# Designing a minibinder against a MazG-like protein

A tryptophan in a loop is the landmark of this site, which also takes in charged loop residues, parts of strands and one face of a helix. The target is a MazG-like nucleotide pyrophosphohydrolase, or possibly one domain of it, from an unclassified Caudoviricetes virus. All structures and outcomes here are computed predictions, not experimental results.

Target sequence: MSAYDRLRERLESTRGGFLTDLEVSVSDLEELLDEVGSGYEYAVQMADKWSGKAQDLSVVDWMSEEEARKELAYCLKNNKLRMEMGRKLFNTFALVRRRKAGEIEVVDTARQLP

Starting binder, 77 residues: SVAAAIRLIEEQFESLARAVVEEGLDDPDEVERLAGEIIRAASDLADEHPEAKRLHNRLQKGANRLDQIALERKRAQ

Folding the sequences together gives this model.
């Protein structure tokens, strides 16, 4: 069960009990729903001058789109500076994404659920 | 151990970062040479140990930052 499913279930439980909507932030729910709903994670893939090959995508740091775009922008600042100073680029970058790989979840083990 | 090798490489990079940031190393060719040696060590380790592939990626990002600092200082001279 994802954090989205837990938060939704908690919200429904709170309505029934009228205990607190304080323990579940609407902004946290929106943030989790956006991330889950997109189904993508992002990375900045590098290729350095020493190998000349792009990094293996199985081990790059996968992150949110916002984080990856900030990382890319930061990396590209130096490429701009090197070009302005007439130097060759040492790194090339690409913004890449993949669908989030989910684990197979046991949704129900009939006899062990309340 | 692989963890010890990763830590050694991280320490070498941190020493370079201190030299650039705190001690004013501003020769971009020297920064590039030293960063390249450290990154190559991480790349060699990553060829045999997948745990070090993330180290290689992080050092590439860090080297970009140190190169930028050295280039900005040289431009300002």

The binder meets the target with its second and third helices. Each round edits the current lead, the best design so far. Edits come in pairs, so an outcome belongs to both. Residues are the binder's unless marked as the target's.

## Round 1: N57S and N64Q

Q: Is predicted binding impaired by N57S and N64Q?

A: Not at all; it's enhanced. Both sit in helix 3. N57 only rests against target Q55, whereas the smaller serine adds hydrogen bonds to it. The longer Q64 trades a hydrogen bond to target N91 for contact with target C75 and N78. Either closer fit may help, and both edits enter the lead.

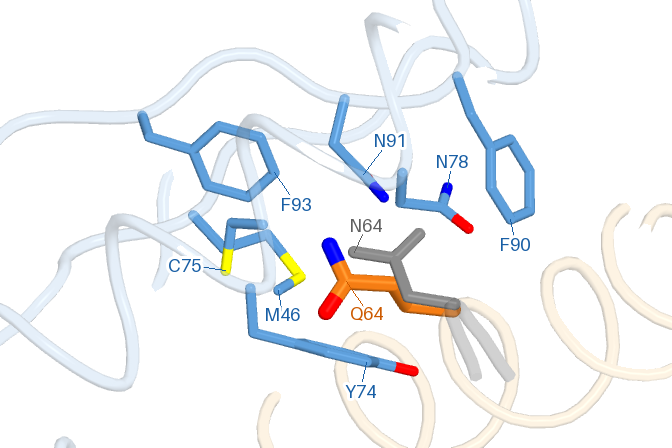
N64Q near target C75, N78 and N91, with the old side chain gray, the new one orange and target residues blue. Each close-up shows one of several predicted models, with close polar atoms joined by dashes; only those that persist from model to model count as bonds in the text.

## Round 2: Q60N and D67A

Q: Is the Q60N, D67A variant predicted to bind more strongly?

A: No, it appears to bind far more weakly. The shorter N60 keeps a hydrogen bond to target D48 but no longer reaches target M46 or the backbone of target K53. Further along helix 3, alanine gives up D67's salt bridge to target R82 and makes no lasting contact. Both losses could matter.

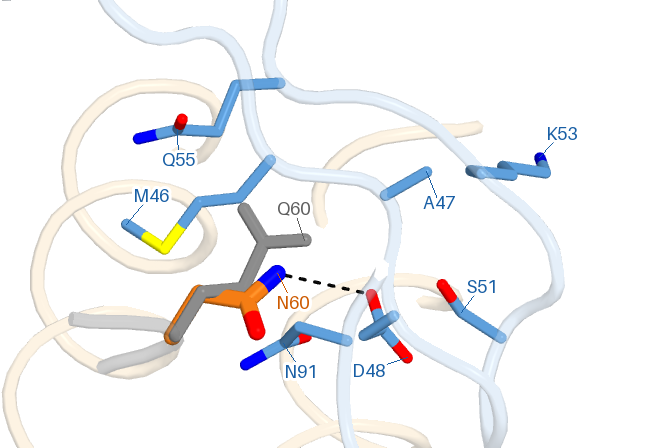
Q60N beside target M46, D48 and K53.

## Round 3: D29S and R75T

Q: Are D29S and R75T harmful or helpful?

A: Harmful, the prediction suggests. In helix 2, serine reduces D29's salt bridge with target R87 to a hydrogen bond. In helix 3, threonine still touches target M85 but loses target L81 and the salt bridge to target E84. Removing two charge pairs is the likely cost.

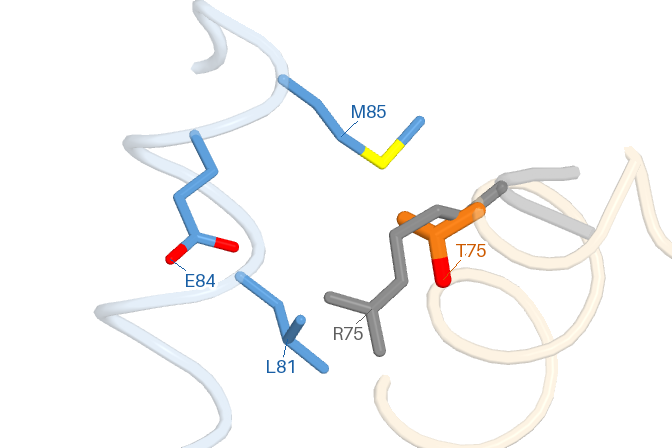
R75T beside target L81, E84 and M85.

## Round 4: S57H and Q60Y

Q: Is the S57H, Q60Y variant an improvement over the current lead?

A: No, it's a predicted step backward. H57 hydrogen-bonds to target Q55 and D61 but lacks serine's backbone bond. Y60 reaches target W50 and N91 while dropping glutamine's hydrogen bonds to target D48 and K53. The rings find new partners, but perhaps suit this polar loop less well.

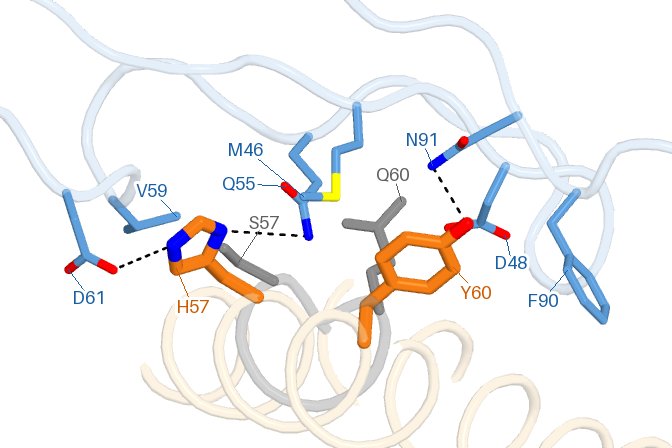
Q60Y and S57H among target D48, Q55, D61 and N91.

## Round 5: D29E and R40D

Q: Is predicted binding impaired by D29E and R40D?

A: Yes, impaired. E29 keeps the salt bridge to target R87. R40, also in helix 2, lies against target W50, whereas the short aspartate only grazes it. A carboxylate is probably a poor substitute for a long side chain beside an aromatic ring.

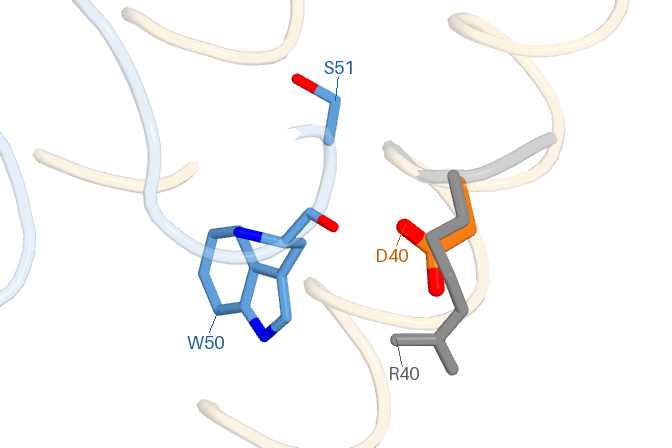
R40D next to target W50 and S51.

## Round 6: E32R and K61R

Q: Is the E32R, K61R variant predicted to bind more strongly?

A: No, it appears comparable, and the lead stays. Reversing the charge at 32 removes salt bridges to target K49, R82 and R87 and puts like charges together. R61 keeps lysine's bridge to target E71, loses the one to target D61, and hydrogen-bonds to target Q55 and the backbone of target V44. These gains may offset the losses.

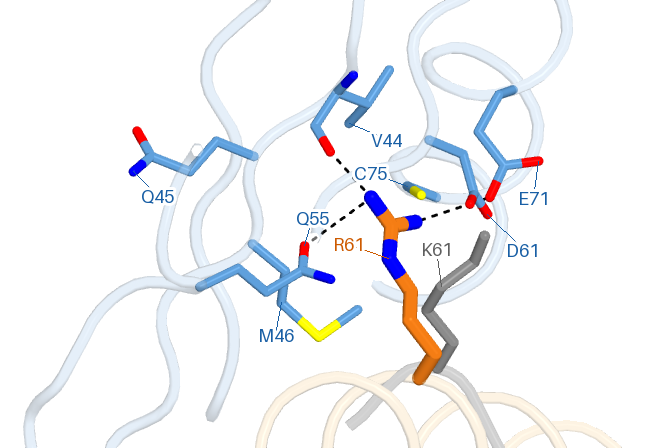
K61R among target V44, Q55, D61 and E71.

## Round 7: Q64K and D67E

Q: Are Q64K and D67E harmful or helpful?

A: Neither, by prediction, so neither is kept. K64 shifts from target C75 and N78 to target M46 and F93. E67 retains the salt bridge to target R82, adds one to target K49 and touches target W50. Either acid seems to suit this positive patch.

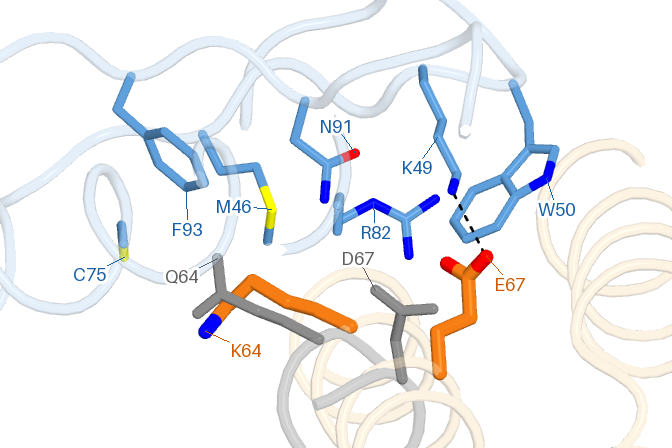
Q64K and D67E near target M46, K49, R82 and F93.

## Round 8: G36F and L71F

Q: Is the G36F, L71F variant an improvement over the current lead?

A: No, it's predicted to be on par, and is set aside. F36 leans on target W50, which glycine hardly reaches, but I39 loses that contact. F71 meets the same target residues as leucine: L81, R82, M85 and R87. The added bulk seems tolerated but unrewarded.

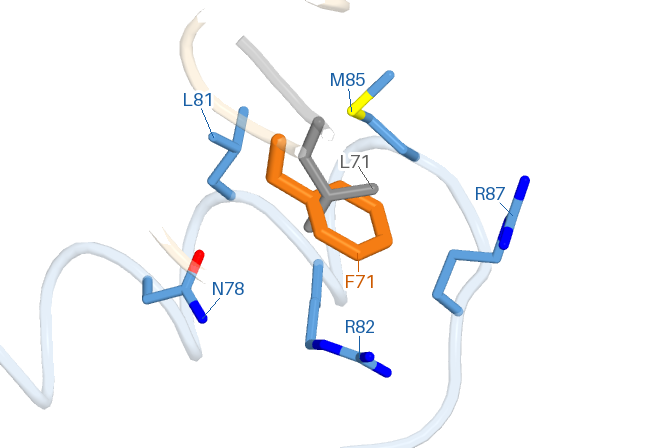
L71F against target L81, R82, M85 and R87.

## Round 9: I39Y and S43V

Q: Is predicted binding impaired by I39Y and S43V?

A: Yes, impaired. In helix 2, Y39 keeps isoleucine's contact with target W50 and adds a hydrogen bond to target D48. Valine touches target S51 but cannot make serine's hydrogen bond to target K53. Q60 also loses some contact with target D48, so the larger residues may disturb the fit.

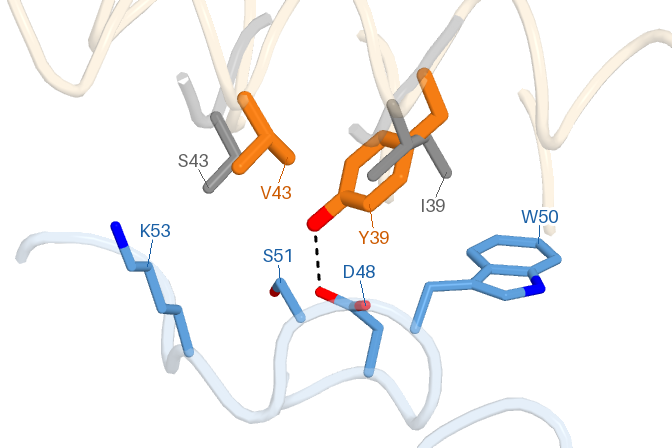
I39Y and S43V beside target D48, W50, S51 and K53.

## Round 10: I39H and S43L

Q: Is the I39H, S43L variant predicted to bind more strongly?

A: No, it appears to bind more weakly. Much as before, H39 bonds to target D48, and L43 exchanges target K53 for contact with target S51. In both rounds H56 loses its hydrogen bond to target S51. This loop may dislike a polar ring at 39, a greasy residue at 43, or both.

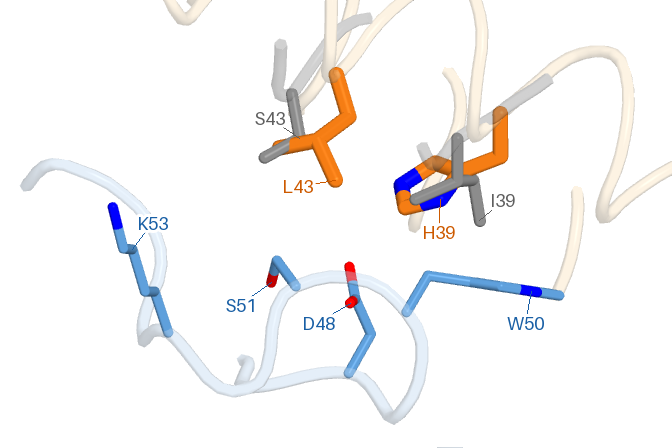
I39H and S43L beside target D48, W50, S51 and K53.

## Round 11: H56E and Q60Y

Q: Are H56E and Q60Y harmful or helpful?

A: Harmful, according to the model. E56 swaps histidine's hydrogen bonds to target D48 and S51 for a salt bridge with target K53. Y60 bonds to target D48 and S51 but misses the backbone of target K53, and S57 loosens its hold on target Q55. The new salt bridge apparently cannot pay for this rearrangement.

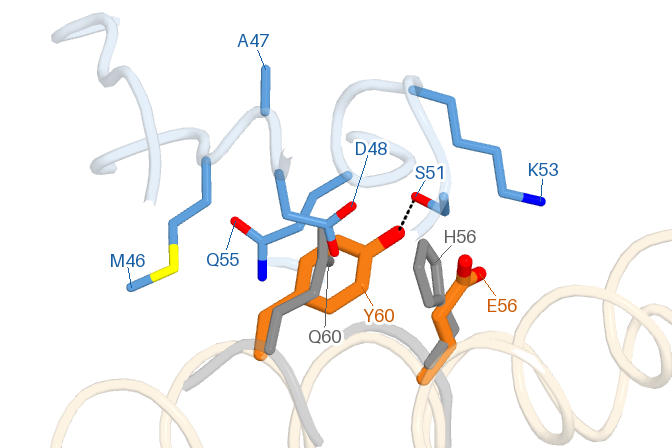
Q60Y and H56E near target D48, S51, K53 and Q55.

## Round 12: D29E and R40M

Q: Is the D29E, R40M variant an improvement over the current lead?

A: No, it's predicted to be on par, so the lead stands. E29 again pairs with target R87, and M40 rests on target W50 and S51. Only position 40 differs from round 5, which points to aspartate as the problem there. Covering the tryptophan seems to matter more than carrying a positive charge.

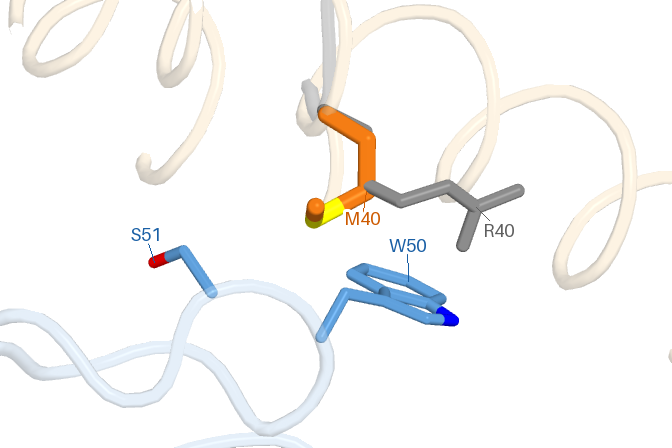
R40M next to target W50 and S51.

## Round 13: G36N and Q60N

Q: Is predicted binding impaired by G36N and Q60N?

A: Yes, impaired. N36 gains contact with target W50, but N60 keeps only target M46, losing its hydrogen bonds to target D48 and K53. Asparagine and tyrosine at 60 have each now accompanied two setbacks, suggesting that glutamine has the reach and shape this spot needs.

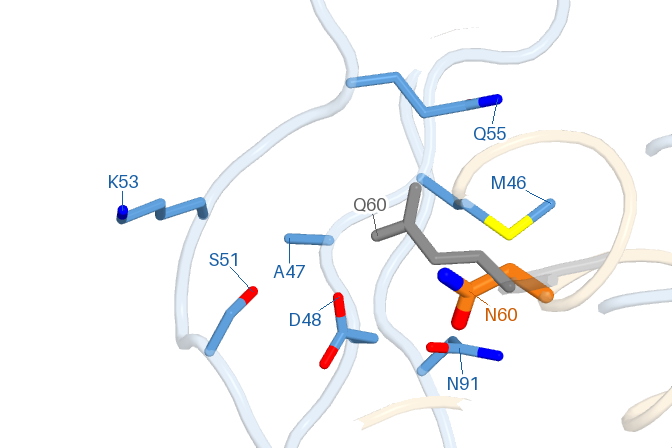
Q60N beside target M46, D48 and K53.

## Round 14: L66V and Q68R

Q: Is the L66V, Q68R variant predicted to bind more strongly?

A: Yes, it appears to, and both edits join the lead. Neither leucine nor valine at 66 makes lasting contact with the target. Q68 touches only target Y74, while arginine stretches along target Y74, K77 and N78 and hydrogen-bonds to the last. That reach plausibly outweighs the like charge of target K77, though V66 could contribute indirectly.

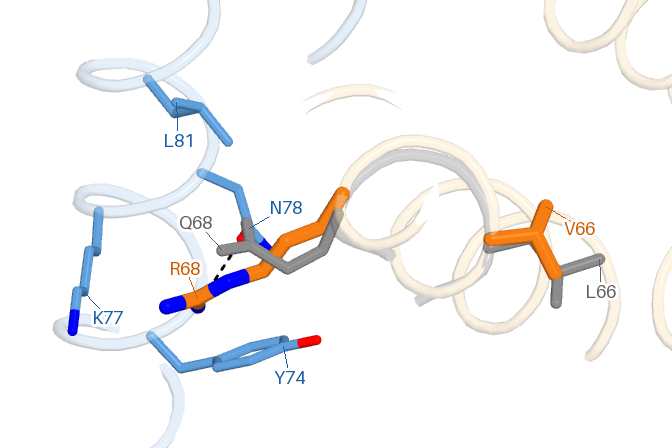
Q68R and L66V with target Y74, K77 and N78.

## Round 15: S57H and R75I

Q: Are S57H and R75I harmful or helpful?

A: Harmful, as modelled. H57 touches target Q55, V59 and V60 but lacks serine's hydrogen bonds. I75 keeps target L81 and M85 yet, like threonine earlier, cannot pair with target E84. Hydrophobic contact seems not to replace these polar links.

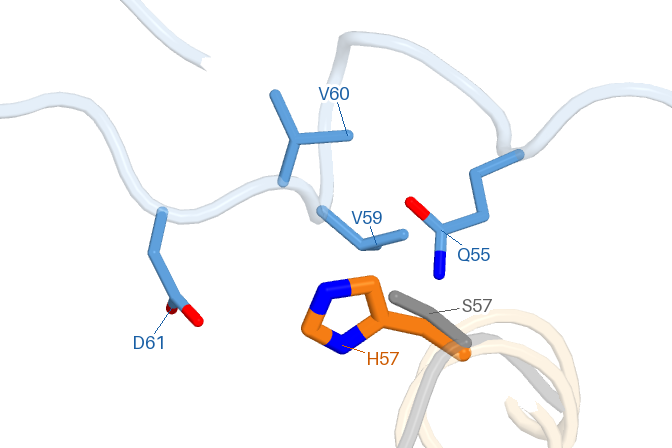
S57H beside target Q55, V59 and V60.

## Round 16: G36A and H56N

Q: Is the G36A, H56N variant an improvement over the current lead?

A: No, it's predicted to be a large step backward. A36 adds contact with target W50. N56 loses histidine's hydrogen bond to target S51 and finds no steady partner, while Q60 lets go of the backbone of target K53. The contacts hardly explain so large a drop, since round 12 loses the same histidine bond without predicted harm.

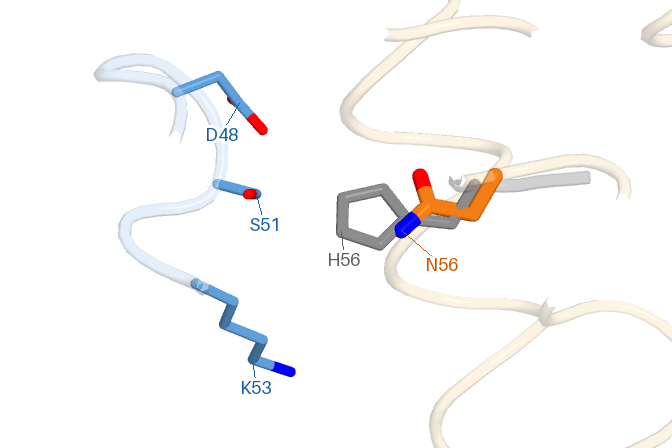
H56N near target D48, S51 and K53.

## Round 17: R54V and L71M

Q: Is predicted binding impaired by R54V and L71M?

A: Not at all; it's enhanced, and both edits are carried forward. V54 keeps arginine's contact with target V59, now as a nonpolar pair. The flexible M71 stays against target L81, R82 and M85 but leaves target R87. Elsewhere, E32 and A35 gain contacts with target W50, and D67 bridges to target K49, so the binder may settle more snugly.

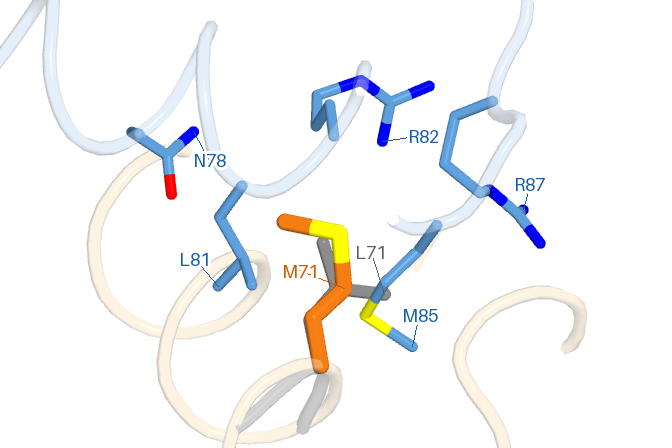
L71M against target L81, R82, M85 and R87.

## Round 18: Q64L and R68Y

Q: Is the Q64L, R68Y variant predicted to bind more strongly?

A: No, it appears to bind far more weakly. L64 keeps target C75 and N78 and exchanges target M46 for Y74 and F93. Y68 removes the like-charge pairing with target K77 and slides from target Y74 toward L81. Meanwhile E32, A35 and A63 lose contacts with target W50, hinting at an unfavorable shift of the whole binder.

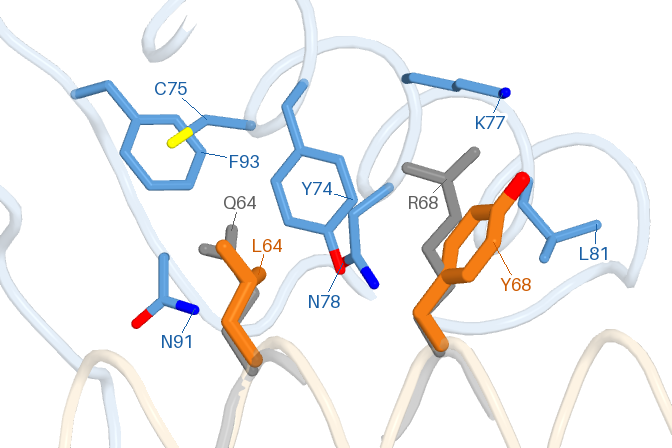
Q64L and R68Y among target Y74, C75, K77, N78 and L81.

## The overall best design

The round 17 design is the best, with a confidently modelled interface and far better predicted binding than the start. It carries R54V, S57 in place of asparagine, N64Q, L66V, Q68R and L71M.

Final binder: SVAAAIRLIEEQFESLARAVVEEGLDDPDEVERLAGEIIRAASDLADEHPEAKVLHSRLQKGAQRVDRIAMERKRAQ

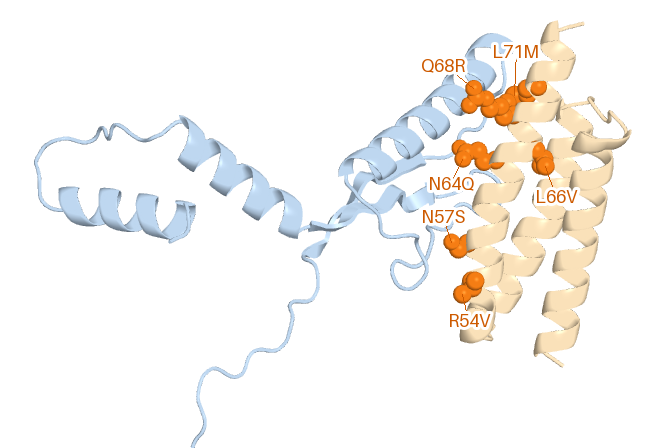
The whole final complex, with the target pale blue, the binder pale orange and side chains that differ from the start as orange spheres.

## What this target wants

Because the edits are paired, these preferences are inferences. Around target W50, the predictions favor modest nonpolar residues at 35, 39 and 63, and arginine or methionine over aspartate at 40. Enlarging G36 brings no predicted gain. The neighboring polar loop residues appear best served by S43, H56, S57 and especially Q60, with valine at 54 against target V59.

Along the target helix, the predictions favor long polar side chains at 64 and 68, ideally glutamine and arginine, and a hydrophobic residue such as methionine at 71 against target L81 and M85.

Charge pairs complete the predicted interface: acids at 29 and 67 for target R87 and R82, a base at 61 for target E71, and arginine at 75 for target E84. E32 also meets the positive patch, though its reversal is tolerated alongside K61R.

The predictions disfavor stripping the charges at 29, 67 and 75, replacing Q60 or H56, putting histidine at 57, enlarging 39 and 43 together, and pairing leucine at 64 with tyrosine at 68.